User: The target is the head decoration protein from Hyphomicrobiales, possibly just one domain of it.
Target sequence: MTTQTMGARDEEFILAELDGALSRSNATLKLGENLAAGTVLEDDGAGKLIACSGDLNTAGDELVTPVAGILCRTTDATDADTDVAILDATSAVKDDLVVYPTESTAGGEKVAVVASLLALGIKVR
Starting nanobody, numbered sequentially along its chain: DVQLQASGGGSVQAGGSLRLSCVASQNIELILLMGWYRQVPGSQRERVALIAREDTAYAGSVEGRFTISRDNAKNSIYLQMNNLKPEDSAVYYCRAVDRNAYWGQGTQVTVSS

Predicted complex (target, then binder):
């Protein structure tokens, strides 16, 4: 039996959700991304998903690009655009298993992501 | 629209404490993010503290001295300000973000040396 690595497992970050058809969507992870389950995603402006940048507005409290969803399964799209499932509606997730953007020196990125997730109906617990 | 009423400002000597309060007109559990900002005349408002659910962020200049908190039953957020310094003197504003962003009226904090 092959032992898994110590990272979060697919969907382990999900505490509760509506039926998967209601809380999940199909999307495209952009060529070049290699992301763990639980990574917060944003739209790249062309309908493909990338890791959330965490870029904030001038006030420092809202994301420039809102969260599109959370990656359900660890996915390696290094060589090709890759179909993925994302959590993007009414659900609850484990805070410590969500992969947030890197905090800047000024901070505030995680707080804004939590707010953007709440706007989708995703509660961080 | 969310209406916000800030209070608790006043004058205090350096090293003292104040607690600011902000009461929201809507259930704050439905508000995505709230926070405190401050402004001295002639400057832009600067972010002091944010809260969304249980997550908080602080400006570096106040970290360890200020604590933002919320009380859902009183529909309020607070800013506990300890070890106040003259450079903390400003008008403090409460802010809320749901689909739109809202500001409360300011409350003056004055810290004398």

Model: All structures and binding outcomes here are computational estimates, and none has been measured.

User: Does mutating the binder's leucine 50 to valine enhance affinity over the starting design?

Model: No, predicted affinity is greatly diminished. Leu50, in CDR2, rests against the target's Asp61 and Val111, whereas the variant cannot be placed reliably on the target. Valine is a carbon shorter and probably fails to span those two residues. The starting design remains the incumbent, the best so far.

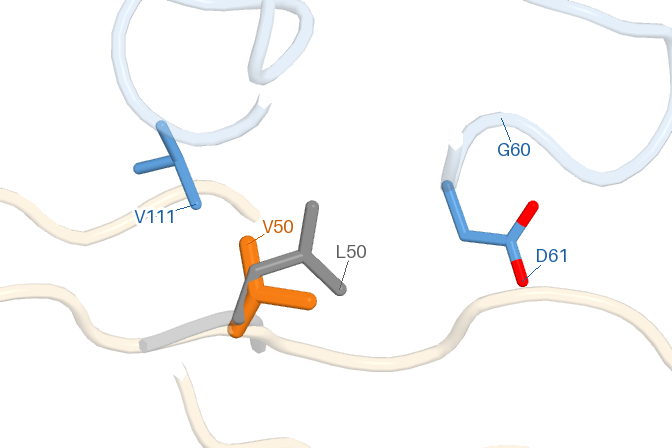
Leucine 50 to valine, with the old side chain gray, the new one orange, and target residues Gly60, Asp61 and Val111 blue. These views use one predicted model apiece and draw its polar contacts as dashes; the description keeps to bonds found in a majority of the models.

User: Would alanine 57 to histidine leave the binder binding any differently?

Model: Yes, far more weakly, by prediction. Ala57 in CDR2 only grazes the target's Gly108 and Val111, and with histidine no dependable complex emerges. There may be room for a methyl group here but not for a ring.

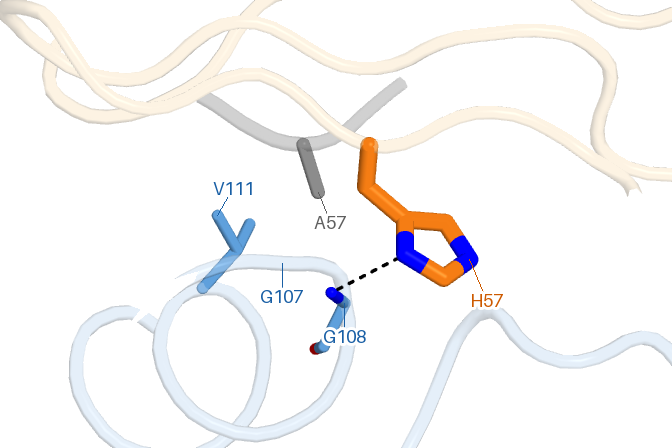
Alanine 57 to histidine, near target Gly107, Gly108 and Val111.

User: If the incumbent acquires leucine 32 to valine, which way does binding move?

Model: Most likely sharply downward. Leu32 in CDR1 lies against Leu118 and Ala119 on a target helix. The valine variant has no trustworthy binding position, perhaps because its shorter side chain falls short of this hydrophobic patch.

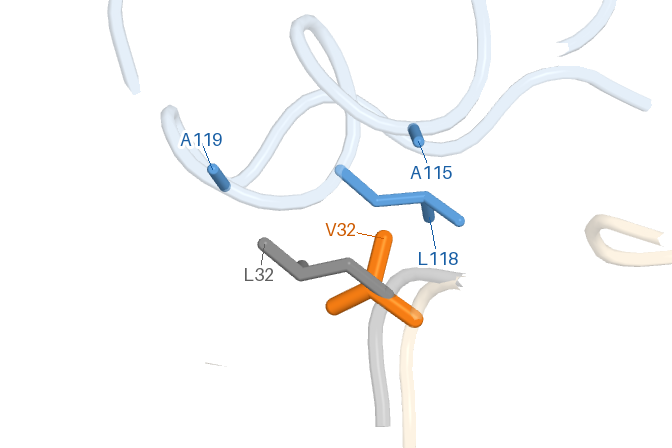
Leucine 32 to valine, beside target Ala115, Leu118 and Ala119.

User: Does leucine 32 to isoleucine enhance affinity?

Model: No, computed affinity is much diminished, and the complex is again uncertain. Isoleucine matches leucine in size and hydrophobicity but, like valine, branches next to the backbone. Fitting against the target's Leu118 and Ala119 therefore seems to depend on leucine's shape.

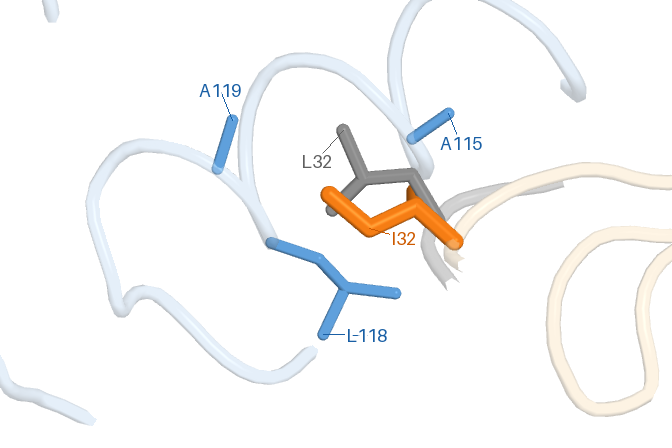
Leucine 32 to isoleucine, beside target Ala115, Leu118 and Ala119.

User: Would leucine 50 to lysine make a difference?

Model: Yes, binding is predicted to be far weaker, with no reliable arrangement on the target. Lysine could in principle pair with the target's Asp61, but Leu50 also covers Val111. Burying a charge against that nonpolar side chain probably costs more than any pairing returns.

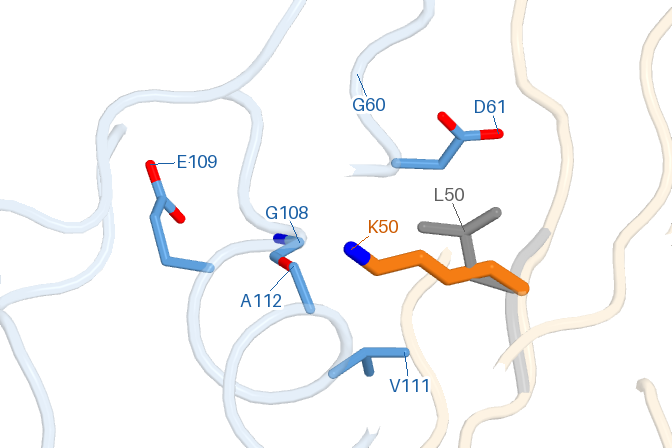
Leucine 50 to lysine, laid onto the earlier design's pose, with target Asp61, Val111 and their neighbors.

User: Where does binding go with valine 97 to isoleucine plus aspartate 98 to arginine?

Model: Upward, the predictions say, so this variant becomes the incumbent. In CDR3, Val97 touches only the target's Glu62, while the larger Ile97 reaches Asp61 too. Residue 98 makes no lasting contact before or after, though swapping negative for positive may suit this acidic target loop. Elsewhere, binder Tyr37 gains packing against target Ala59, and binder Asp55 loses it against target Val114. Because the mutations arrive together, neither can be credited alone.

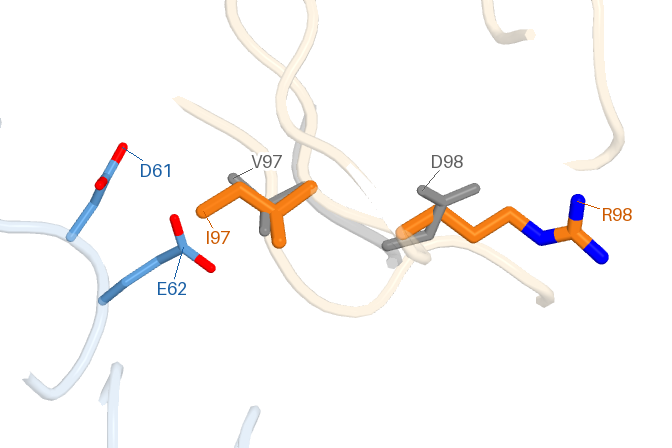
Valine 97 to isoleucine and aspartate 98 to arginine, with target Asp61 and Glu62.

User: Does aspartate 55 to glutamate enhance affinity over this incumbent?

Model: Yes, predicted affinity is enhanced, and the mutation is carried forward. Asp55 in CDR2 forms a salt bridge with the target's Lys110. Glutamate keeps it, and with an extra methylene also nestles against Lys110, Val111 and Val114. That packing apparently outweighs the drawbacks: Glu55 nears the like-charged target Asp95, binder Arg53 nears target Lys123, and binder Tyr37 gives up its packing with Ala59.

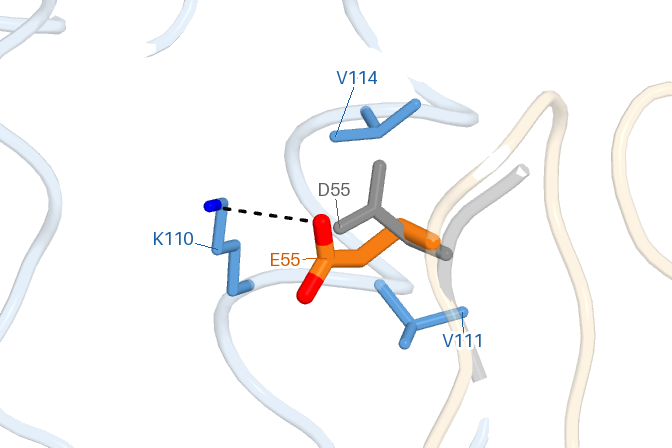
Aspartate 55 to glutamate, with target Lys110, Val111 and Val114.

User: Would isoleucine 31 to leucine with isoleucine 51 to asparagine change binding?

Model: No, modelled binding is essentially the same, so the incumbent stays. Before and after, residue 31 in CDR1 only brushes the target's Leu118, and residue 51 in CDR2 its Val111. Binder Leu33 loses packing with target Val111, and binder Ile97 with target Asp61, at no evident net cost.

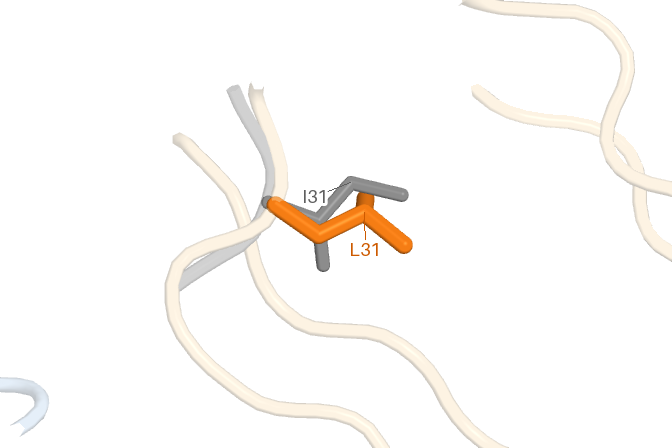
Isoleucine 31 to leucine, with no target residue close enough to be drawn.

User: If the incumbent acquires glutamate 55 to tryptophan, which way does binding move?

Model: Steeply downward, most likely, and the variant finds no convincing position on the target. Tryptophan cannot keep the salt bridge to the target's Lys110, and its large rings may not fit where glutamate lies along Val111 and Val114.

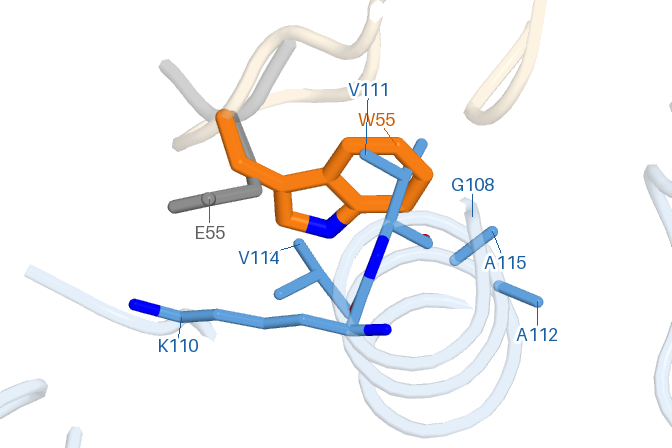
Glutamate 55 to tryptophan, laid onto the earlier design's pose, with target Lys110, Val111, Val114 and their neighbors.

User: Does combining leucine 50 to tryptophan with arginine 95 to lysine enhance affinity?

Model: No, it is predicted to be greatly diminished, and the complex is unresolved. Tryptophan may crowd the space Leu50 fills between the target's Asp61 and Val111. In CDR3, Arg95 packs against Asp61 and forms a salt bridge with it; lysine retains the charge but not the reach or flat guanidinium group. Either mutation could be responsible, although the other replacements for Leu50 already fare badly alone.

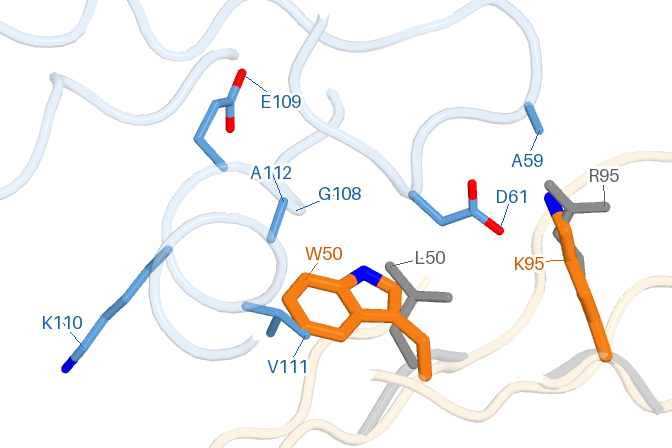
Leucine 50 to tryptophan and arginine 95 to lysine, laid onto the earlier design's pose, around target Ala59, Asp61 and Val111.

User: Would isoleucine 51 to tryptophan plus glutamate 55 to glutamine alter binding?

Model: Yes, it is expected to be much weaker. Trp51, like isoleucine, just skims the target's Val111. Gln55 still lies against Val111 and Val114 but loses both the packing and the salt bridge with Lys110. Binder Leu33 also slips off target Val111, and binder Arg53 moves away from target Leu118 and Lys123. The missing negative charge is a plausible cause, but tryptophan may contribute.

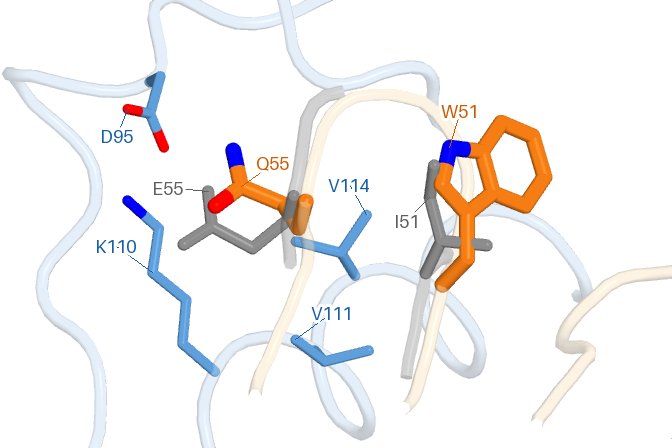
Glutamate 55 to glutamine and isoleucine 51 to tryptophan, with target Asp95, Lys110, Val111 and Val114.

User: Which way does isoleucine 51 to valine move binding?

Model: Probably nowhere; the prediction stays flat and the incumbent is kept. Both side chains make only glancing contact with the target's Val111, so removing a carbon presumably gives up little.

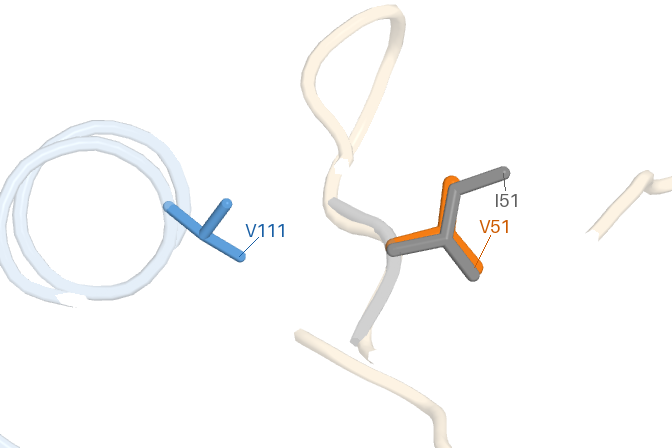
Isoleucine 51 to valine, near target Val111.

User: Does leucine 32 to tryptophan enhance affinity?

Model: No, computed affinity falls heavily, and no credible bound arrangement appears. The indole may be too bulky for leucine's place against the target's Leu118 and Ala119. With smaller, equal-sized and larger replacements all doing poorly, hydrophobicity alone seems insufficient here.

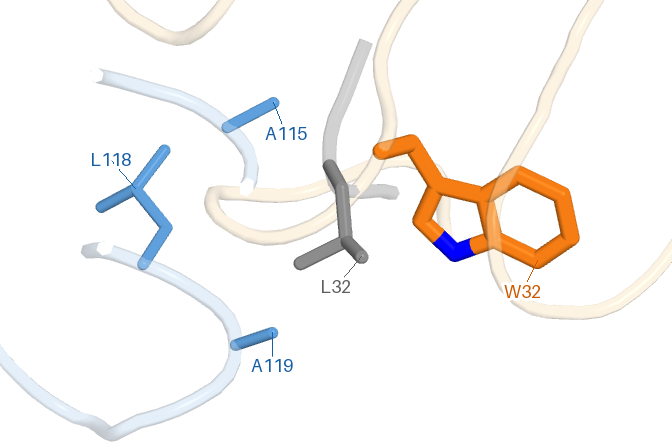
Leucine 32 to tryptophan, beside target Ala115, Leu118 and Ala119.

User: Would isoleucine 51 to lysine with glutamate 55 to leucine bind any differently?

Model: Yes, far more weakly, in the prediction. Lys51 remains at the fringe of the target's Val111. Leu55 preserves the packing against Lys110, Val111 and Val114 but cannot form the salt bridge, and binder Arg53 loses its contact with Val114. Lys51 may share the blame, yet every variant that removes the acid at 55 does badly, suggesting that the charge matters as well as the packing.

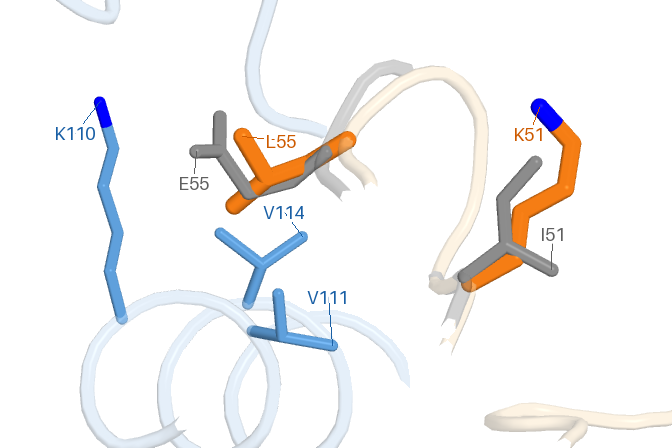
Glutamate 55 to leucine and isoleucine 51 to lysine, with target Lys110, Val111 and Val114.

User: If the incumbent acquires isoleucine 97 to threonine, where does binding go?

Model: Most likely a long way down. Ile97 leans on the target's Asp61 and Glu62, while the smaller, more polar threonine hardly reaches Glu62 and leaves Asp61 altogether. Binder Leu33 also loses its packing with target Val111. Position 97 appears to need enough bulk to cover this loop.

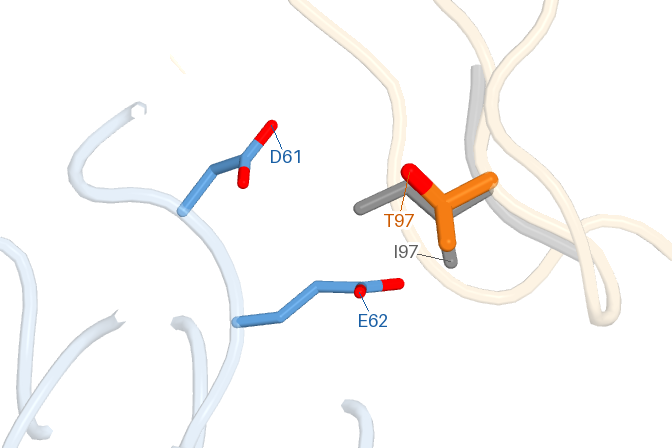
Isoleucine 97 to threonine, with target Asp61 and Glu62.

User: Does arginine 53 to glutamine enhance affinity?

Model: Yes, predicted affinity is enhanced, making this the new incumbent. Arg53 in CDR2 packs against the target's Val114, Leu118 and Lys123, but holds its positive charge near Lys123 and Arg125. Gln53 keeps that packing, adds Val124, and hydrogen-bonds to the backbone of Val114, Ile122 and Val124. The gain plausibly comes from removing the repulsion while placing an amide, both donor and acceptor, between the target's helix and strand.

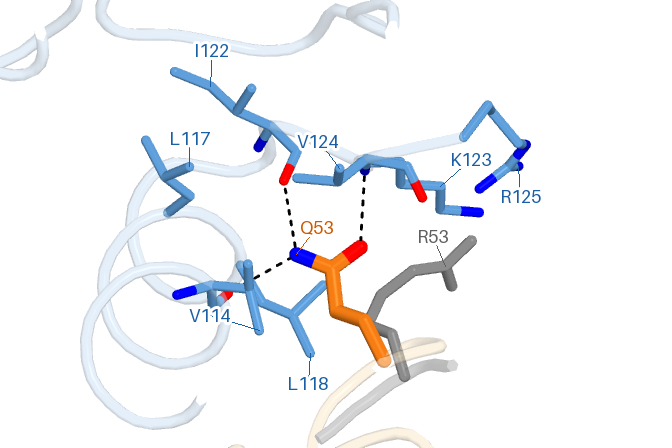
Arginine 53 to glutamine, with target Val114, Leu118, Ile122, Lys123, Val124 and Arg125.

User: Would isoleucine 97 to arginine change binding?

Model: No, essentially not, by prediction, so Ile97 stays. Arginine keeps the packing against the target's Asp61 and Glu62, adding a hydrogen bond to the Asp61 backbone and a salt bridge with Glu62. Binder Arg47 also gains packing with target Gly60. These extra contacts do not explain a flat result, though the cost of desolvating and ordering a long, charged side chain might offset them.

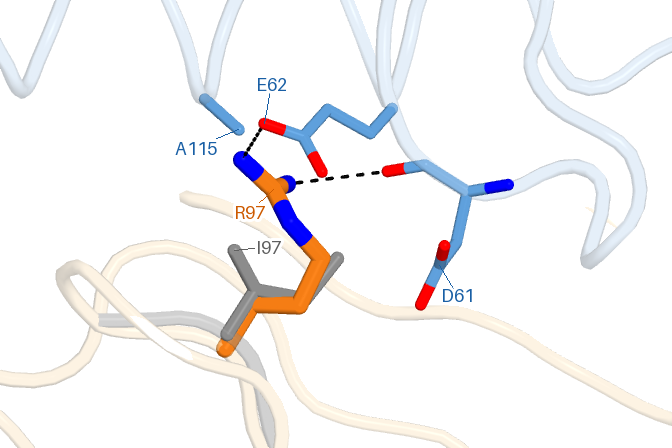
Isoleucine 97 to arginine, with target Asp61, Glu62 and Ala115.

User: Which design is best overall?

Model: The one carrying arginine 53 to glutamine, aspartate 55 to glutamate, valine 97 to isoleucine and aspartate 98 to arginine. It is predicted to bind far better than the starting design, with a confidently modelled interface.
Final sequence: DVQLQASGGGSVQAGGSLRLSCVASQNIELILLMGWYRQVPGSQRERVALIAQEETAYAGSVEGRFTISRDNAKNSIYLQMNNLKPEDSAVYYCRAIRRNAYWGQGTQVTVSS

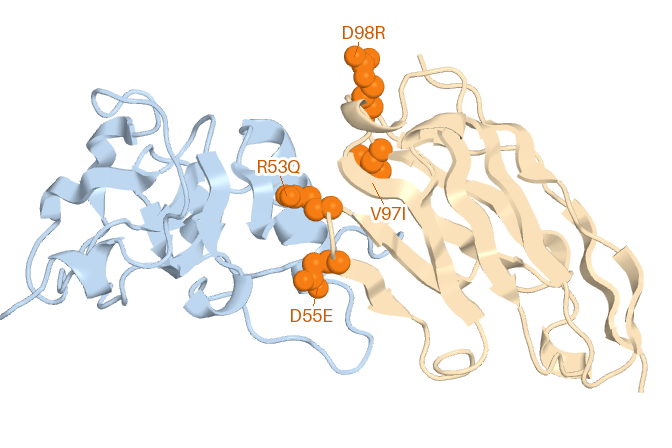
The whole final complex, with the target pale blue, the binder pale orange and the side chains that differ from the start as orange spheres.

User: What does this target want from a binder?

Model: The predictions favor close-fitting nonpolar side chains along the target's helical surface: Leu32 against Leu118 and Ala119, and Leu50 between Val111 and Asp61. Binder Leu33 and Ala52, never varied, also cover Val111 and Ala115.

Around that patch, they favor glutamate at 55, which both pairs with target Lys110 and packs beside it, and neutral glutamine at 53, which bonds to the target backbone near Lys123. At the target's acidic Asp61 and Glu62, they favor a substantial side chain at 97, isoleucine or arginine. Binder Arg95 supplies a salt bridge to Asp61, and framework Tyr37 and Arg47 hydrogen-bond to the target's loops, though none of these three is varied alone. Peripheral positions 31 and 51 tolerate some changes without predicted gain.

The predictions argue against reshaping Leu32 or Leu50, putting a ring at 57, shrinking 97 to threonine, removing the negative charge at 55, or holding a positive charge near the target's Lys123 and Arg125.